# Editing a minibinder against NusB

The target is the transcription antitermination protein NusB from Verrucomicrobiota.

Target sequence: MGKRREGREAAVQYLFSCDMHSEAQESQLETFWTLHTAKAGTRQYAETLIKGVLQHQTAIDEHIRGCLVNFSFERLSTVDRNVLRMAVHELLHCPEVPAPVVLNEAIEVAKALSAGESGSFVNGVLDRLAKKLRPNEPRHSRPAPAPNQDSEPGEAHQIQNRE

Starting binder: QSLMDLYRLFFKSAYGVVFYYFIESNPKAKRELARLVEEKGIEGISEEDFDRVLDLVEEELERMSRRQGIGSLREIFKEVLREVKRELRAQ

Predicted complex (target, then binder):
């Protein structure tokens, strides 16, 4: 796993913890790193994302609210909320990262850190965010995620299995 | 094995990072968990032992679960412990 993916995962882990405790600050980053083993490049990449999100969080959250349809910001899972925050920060402030990459990375990080499925909802919000925040970039629908396991037997459709 | 060893294993999960902050905010819970790790090792901590530690922070766990719309943060932390123990046995 590359330092950028690992850095994104660590950033969301930290931001998640901040959100759960309401008062985490940049001053707690050193404690995080004493327990989260990461190479220097991974740590530096993560800190850039963390600091960017925390510095601009109000504006980032307003962008997310503007792209939710029939769903309140406060009902987002804490993983999804912080994945979306990181993605908005990248869309706004990291022009060197193409929007399709931002979106793909966000989905993969959400899957890696979620206790359950979150891919299709987050993908729809991310597509709207990319259109709004990067209107002049060639827009591609992200490739549909490979079906993880159409081993979902008991429930999804009239035929298959699920469950 | 030490409490820091347990925390490093928990830090592989986002909820494990949250667990760290709950334990560190309560000196009695921290002392009890440290004692369990020292006396029994991480694999030796039963879910009943872990529940007794979580009882010391129960009010905060329930408040946070309701505020964040999470069904049970206690059960989530027990699942993290199960995963940590599975990982240790695989070594």
């Amino acid at each position: 796993m590359g330092k950028r993916r690992e850095g994104r995962e660590a950033a969301v882990q930290y931001l998640f913890s901040c959100d759960m405790h309401s008062e985490a600050q940049e001053s707690q980053l050193e404690t995080f790193w004493t327990l989260h083993t990461a190479k220097a490049g991974t740590r530096q990449y993560a800190e850039t994302l963390i600091k960017g999100v925390l510095q601009h969080q109000t504006a980032i959250d307003e962008h997310i609210r503007g792209c939710l349809v029939n769903f309140s910001f406060e009902r987002l899972s804490t993983v999804d909320r912080n994945v979306l925050r990181m993605a908005v920060h990248e869309l706004l402030h990291c022009p060197e990262v193409p929007a399709p990459v931002v979106l793909n990375e966000a989905i993969e990080v959400a899957k890696a850190l979620s206790a359950g499925e979150s891919g299709s909802f987050v993908n729809g919000v991310l597509d709207r965010l990319a259109k709004k925040l990067r209107p002049n970039e060639p827009r591609h629908s992200r490739p549909a995620p490979a079906p993880n396991q159409d081993s979902e037997p008991g429930e999804a459709h009239q035929i298959q299995n699920r469950e | 094995q030490s409490l820091m060893d347990l925390y490093r294993l928990f830090f592989k999960s986002a909820y494990g990072v949250v667990f760290y902050y709950f334990i560190e905010s309560n000196p009695k819970a921290k002392r009890e968990l440290a004692r369990l790790v020292e006396e029994k090792g991480i694999e030796g901590i039963s879910e009943e032992d872990f529940d007794r530690v979580l009882d010391l922070v129960e009010e905060e766990l329930e408040r946070m679960s309701r505020r964040q719309g999470i069904g049970s943060l206690r059960e989530i932390f027990k699942e993290v412990l199960r995963e940590v123990k599975r990982e240790l046995r695989a070594q």

All structures and binding effects described here are computed predictions, not experimental measurements.

Mutant 1. F11I and R67T are made in the starting design, which is the reference until bettered. Binder Phe11 lies against target Phe32, Leu35 and His36, and its backbone hydrogen-bonds to Gln13. Binder Arg67 bonds to the backbone of target Met20. Computed against the reference, the pair is negative for binding. The mutant cannot be placed reliably on the target, so its contacts offer no explanation.

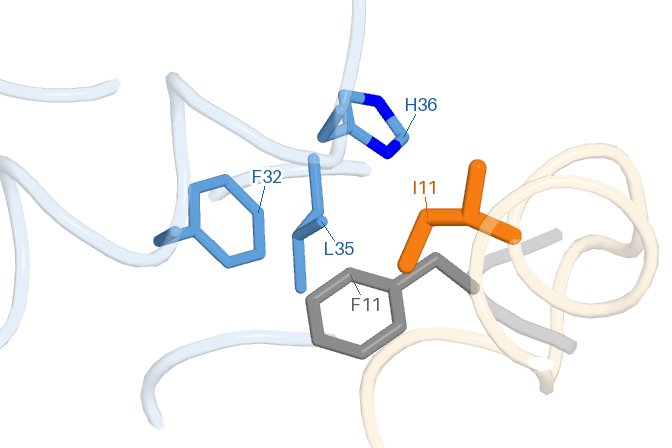
F11I beside target Phe32, Leu35 and His36, with the old side chain gray, the new one orange and target residues blue. The close-ups each come from a single predicted structure, whose polar contacts are dashed; the text goes by what most predictions agree on, which may be fewer bonds.

Mutant 2. R8Y replaces an arginine resting on target Leu35, and V18T a valine that touches target Phe16 and Met20 and bonds through its backbone to His21. When these are tried, predicted binding drops. No dependable binding geometry emerges. A hydroxyl may suit the nonpolar Phe16 and Met20 poorly, but either edit could be responsible.

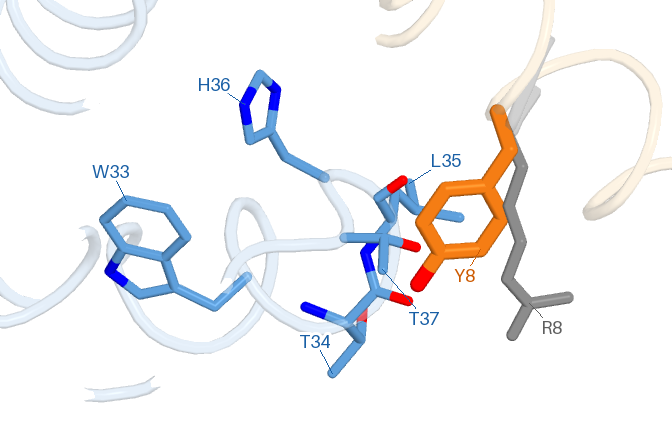
R8Y, laid onto the earlier design's pose, near target Thr34, Leu35 and His36.

Mutant 3. V17F and Y21L alter the binder's second helix, where Val17 touches target Ser17 and Phe32, and Tyr21 touches target Ser17, His21 and Gln28. If both are introduced, the predicted verdict is improvement, and this mutant becomes the reference. Phe17 keeps the valine's partners and adds target Tyr14, Gln28 and Thr31, while Leu21 retains only His21. The backbone of binder Ser13 gains a bond to target Gln13. The new ring plausibly fills space that valine leaves empty, though the two edits are not separated.

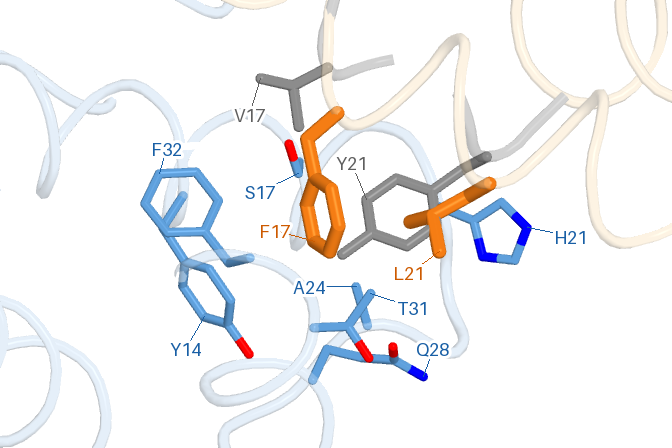
V17F and Y21L among target Tyr14, Ser17, His21, Gln28, Thr31 and Phe32.

Mutant 4. F17P replaces that ring, and S65A changes a fourth-helix serine with no lasting target contact. With these edits, modelled binding weakens. Pro17 touches target Gln13, Ser17 and Phe32 but misses Tyr14, Gln28 and Thr31. Lost packing is a likely cause, and proline, lacking a backbone amide hydrogen, may also disturb the helix.

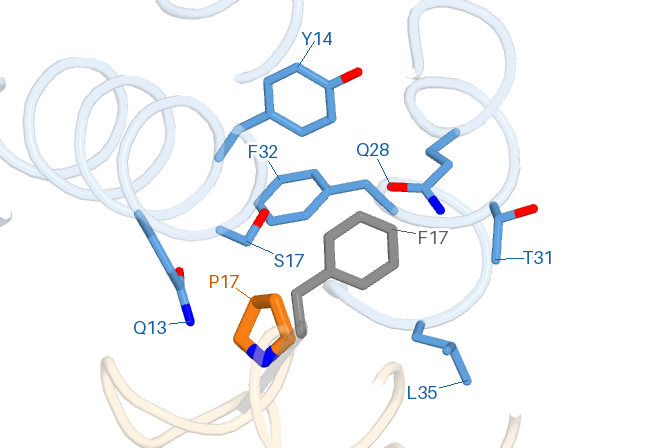
F17P with target Gln13, Tyr14, Ser17, Gln28, Thr31 and Phe32.

Mutant 5. R67M replaces a fourth-helix arginine that, in the current reference, only grazes target Ser22. Relative to the reference, the mutant is predicted to bind about the same, and the edit is not kept. Met67 finds no stable partner, and there is apparently little to lose here in this background.

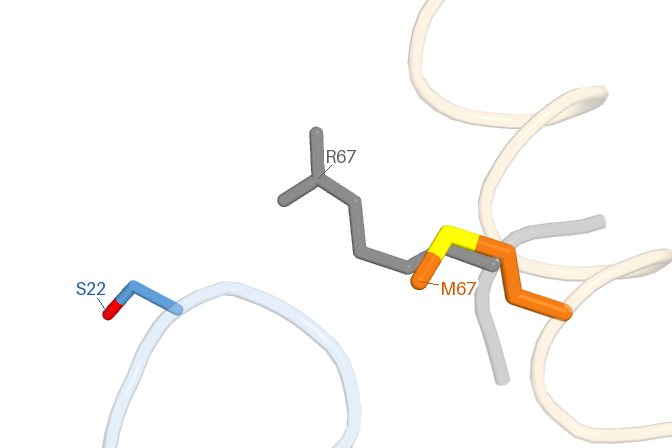
R67M near target Ser22.

Mutant 6. F11Y adds a hydroxyl to the first-helix ring lying against target Phe32, Leu35 and His36. The mutant's computed affinity is lower than that of the reference. Tyr11 keeps those neighbours and hydrogen-bonds to His36, but its backbone bond to target Gln13 disappears, and binder Met4 leaves target Leu35. Accommodating the hydroxyl may shift the helix at a cost the new bond does not repay.

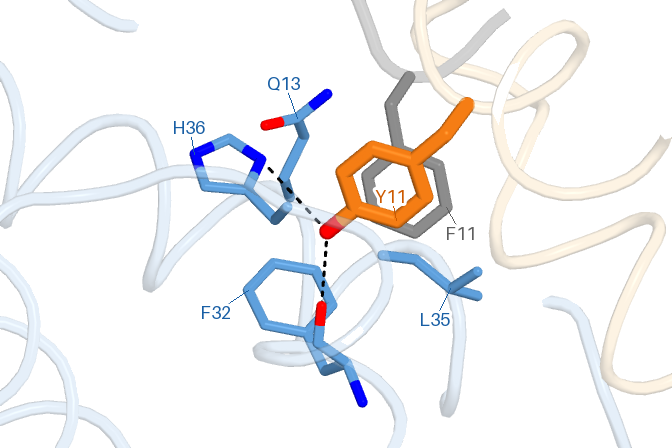
F11Y with target Gln13, Phe32, Leu35 and His36.

Mutant 7. F17I puts a branched aliphatic side chain in place of the ring that meets target Tyr14, Ser17, Gln28, Thr31 and Phe32. Computed against the reference, the edit is strongly negative for binding. Ile17 reaches only Ser17 and Phe32, like the original valine. This single edit suggests that hydrophobicity is insufficient here without the ring's reach and shape.

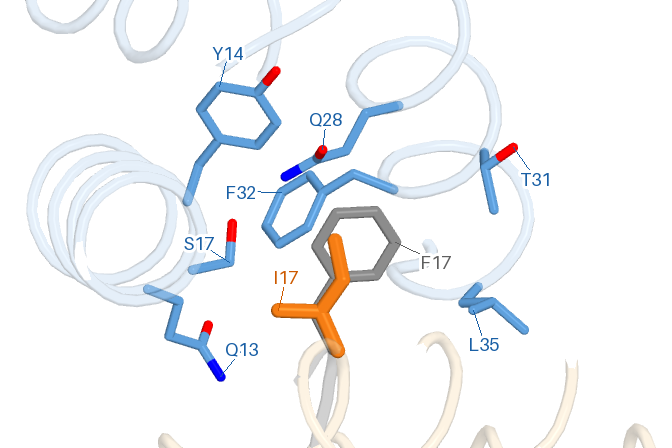
F17I among target Tyr14, Ser17, Gln28, Thr31 and Phe32.

Mutant 8. A14L enlarges a loop alanine touching target Leu113, and M64I replaces a fourth-helix methionine that brushes target Met20 and Ser22. When the pair is tried, predicted binding rises sharply, making this the reference. Leu14 settles against target Gln13 and Phe16, and Ile64 against Met20. Binder Arg67 regains its bond to the Met20 backbone, while binder Ser13 loses its bond to Gln13. Fuller nonpolar packing at either site, or both, probably explains the gain.

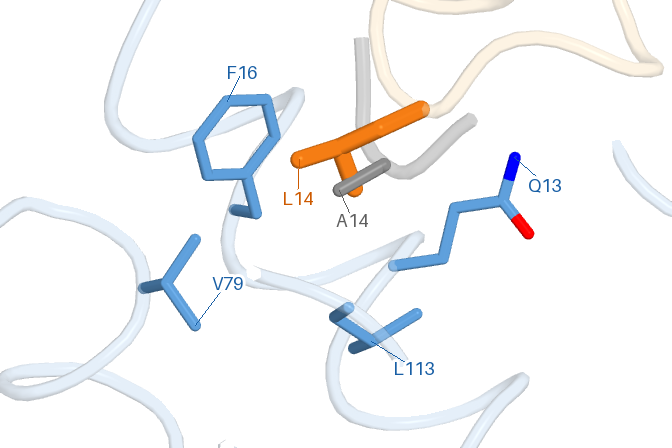
A14L with target Gln13, Phe16, Val79 and Leu113.

Mutant 9. F22I replaces a second-helix ring resting against target His21. If it is introduced, the modelled verdict is improvement, and the mutant becomes the reference. Ile22 hardly reaches His21, which now meets binder Ile64. The smaller residue may let neighbouring groups fit better, although the contacts alone do not establish this.

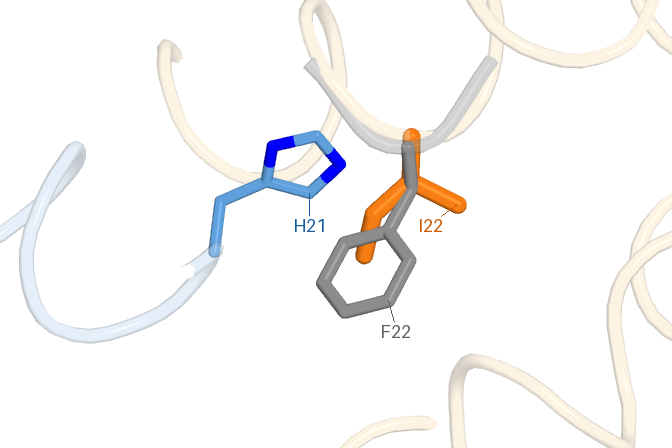
F22I beside target His21.

Mutant 10. R8E reverses the charge of the residue on target Leu35. F17Y adds a hydroxyl to the ring among target Tyr14, Ser17, Gln28, Thr31, Phe32 and now Leu35. With both edits, predicted binding weakens greatly. Glu8 only skims Leu35. Tyr17 bonds to the backbone of Gln28 but loses its packing against Gln28 and Thr31, and binder Leu21 also loses a contact with Gln28. The site may have little room for a hydroxyl, though the charge reversal could contribute.

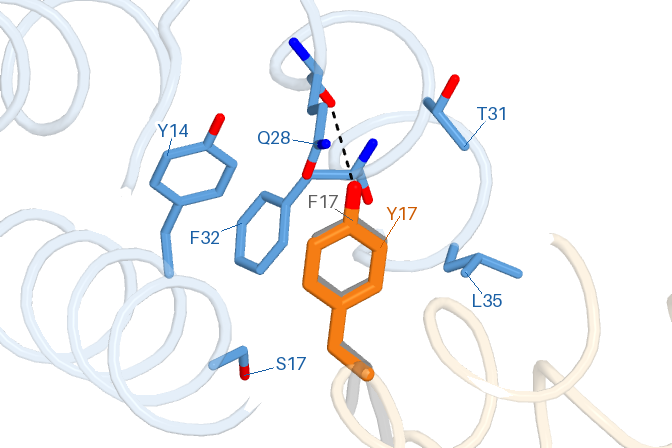
F17Y with target Tyr14, Ser17, Gln28, Thr31, Phe32 and Leu35.

Mutant 11. F17N swaps the same ring for a small amide, and R67Y replaces an arginine now bonded to the backbones of target Asp19 and Met20. Relative to the reference, the mutant is expected to bind far worse. Asn17 hydrogen-bonds to target Ser17 but touches only Ser17 and Phe32. Tyr67 has no lasting partner, and binder Phe11 stops packing against target Gln13. The new bond probably cannot offset losing both the ring and the arginine's hold on the backbone.

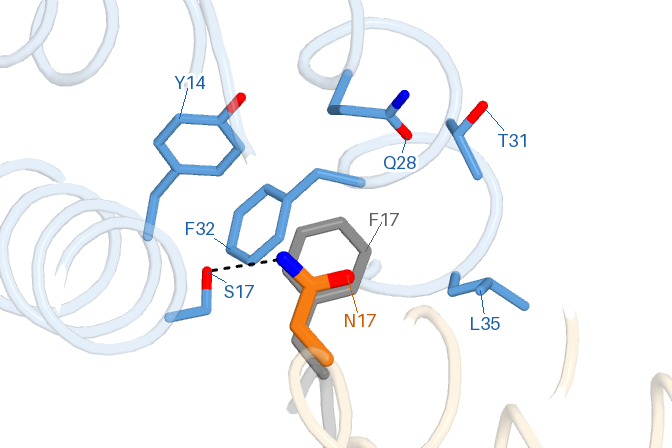
F17N amid target Tyr14, Ser17, Gln28, Thr31, Phe32 and Leu35.

Mutant 12. F11A removes the ring that contacts target Gln13, Phe32, Leu35 and His36. The mutant's modelled affinity seems about the same as that of the reference, which stays in place. Ala11 still touches Leu35 and His36, and its backbone bonds to His36 instead of Gln13. The ring appears dispensable despite its broad contact, perhaps because the backbone finds another partner.

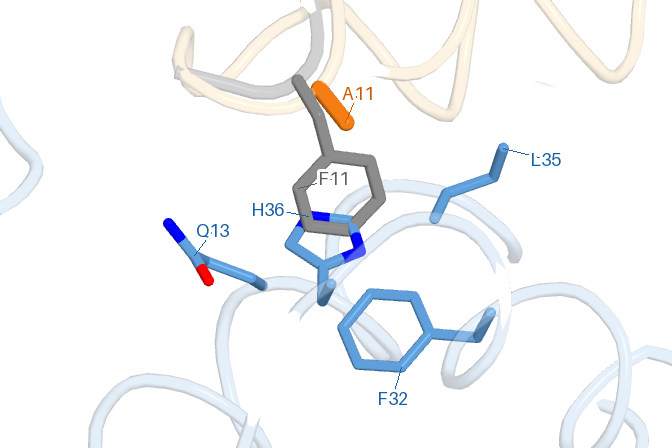
F11A with target Gln13, Phe32, Leu35 and His36.

Mutant 13. F11A removes the same ring, now alongside K28E, which changes a third-helix lysine with no persistent target contact. Computed against the reference, the pair is essentially flat for binding, and neither edit is kept. Ala11 repeats its contacts with target Leu35 and His36, and Glu28 stays unengaged, suggesting that its charge matters little.

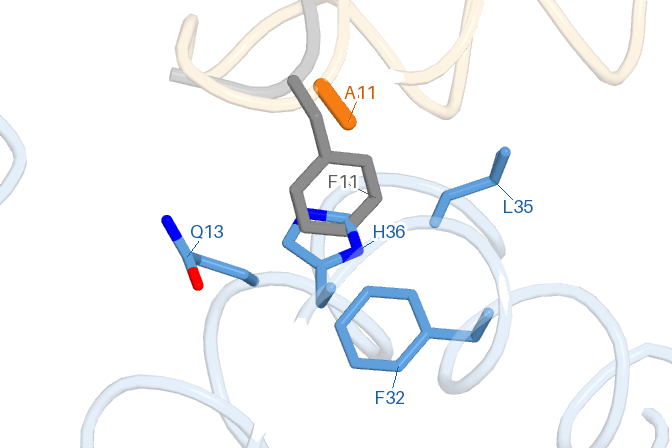
F11A in the double mutant, beside target Gln13, Phe32, Leu35 and His36.

Mutant 14. L14N places an amide where the loop leucine now rests on target Phe16 and Leu113. When it is tried, predicted binding drops. Asn14 keeps both neighbours and bonds to the Leu113 backbone, and binder Ile70 reaches target Met20. However, binder Phe11 and Val18 lose their packing against target Gln13 and Phe16, respectively. Stripping water from an amide in this nonpolar patch may cost more than its bond returns.

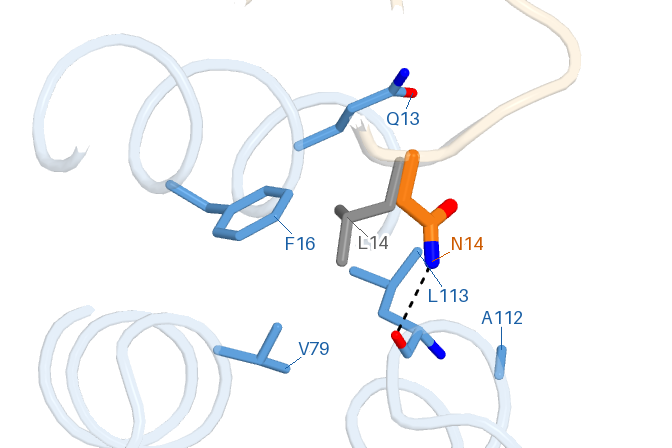
L14N near target Gln13, Phe16, Val79 and Leu113.

Mutant 15. L14F substitutes a ring for that same leucine on target Phe16 and Leu113. If it is introduced, the computed verdict is impairment. Phe14 touches both residues as well as target Gln13 and Val79, so its contacts do not explain the loss. The ring may be too bulky or rigid to sit comfortably.

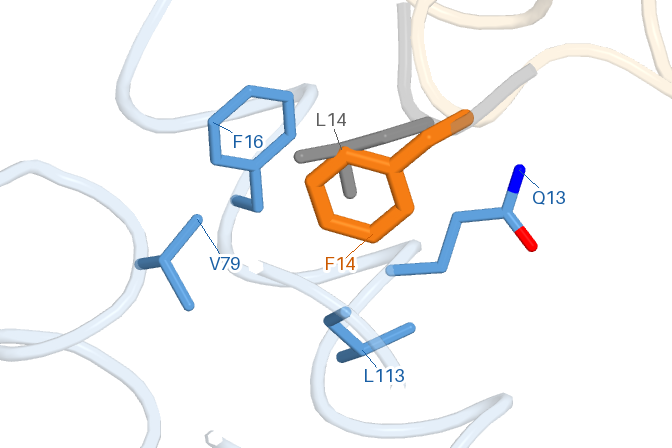
L14F with target Gln13, Phe16, Val79 and Leu113.

Mutant 16. L14Q replaces the leucine on target Phe16 and Leu113, and R67L the arginine bonded to target Asp19 and Met20. With these edits, modelled binding weakens greatly. Gln14 touches Phe16 and bonds to the Leu113 backbone, while Leu67 holds no partner. Binder Phe17, Val18 and Gln68 lose contacts with target Thr31, Phe16 and Asp19, respectively. New contacts from binder Leu21 to target Cys18 and from binder Glu60 to target His21 apparently fail to compensate. Both edits may contribute.

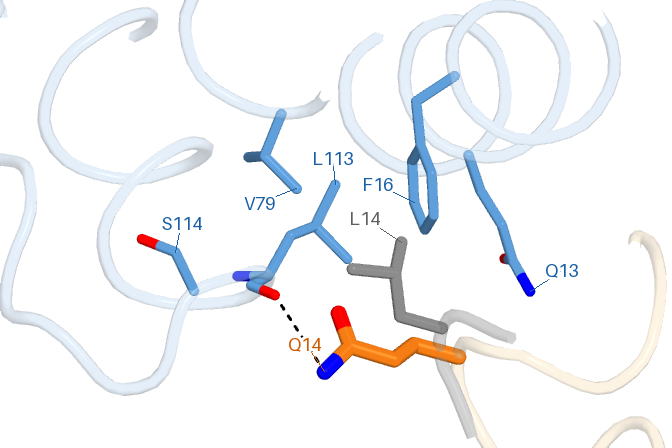
L14Q beside target Gln13, Phe16, Val79 and Leu113.

The best design overall is mutant 9, which carries A14L, V17F, Y21L, F22I and M64I. Its interface is modelled with confidence, and it is predicted to bind far better than the start.

Final binder: QSLMDLYRLFFKSLYGFVFYLIIESNPKAKRELARLVEEKGIEGISEEDFDRVLDLVEEELERISRRQGIGSLREIFKEVLREVKRELRAQ

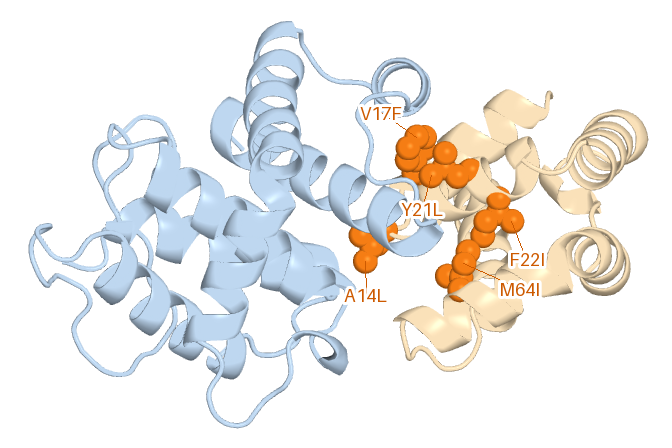
The final complex, with the target pale blue, the binder pale orange and side chains that differ from the start as orange spheres.

The predictions favor a mostly nonpolar binder face with closely matched side chains. Binder position 17 does best with phenylalanine, reaching target Tyr14, Ser17, Gln28, Thr31, Phe32 and Leu35. Position 14 prefers leucine, against target Phe16 and Leu113, to an amide or a larger ring. Position 22 prefers isoleucine to phenylalanine, while position 11 accepts phenylalanine or alanine but disfavors tyrosine.

Around target Met20 and His21, the favored design packs Tyr15, Val18, Leu21 and Ile64, with hydrogen bonds from binder Glu60, Arg67 and Gln68, although their separate contributions in this design are untested. The predictions argue against shrinking residue 17 and against trading nonpolar fit for a hydrogen bond: every mutant that gains a side-chain bond at binder position 11, 14 or 17 is computed to bind worse.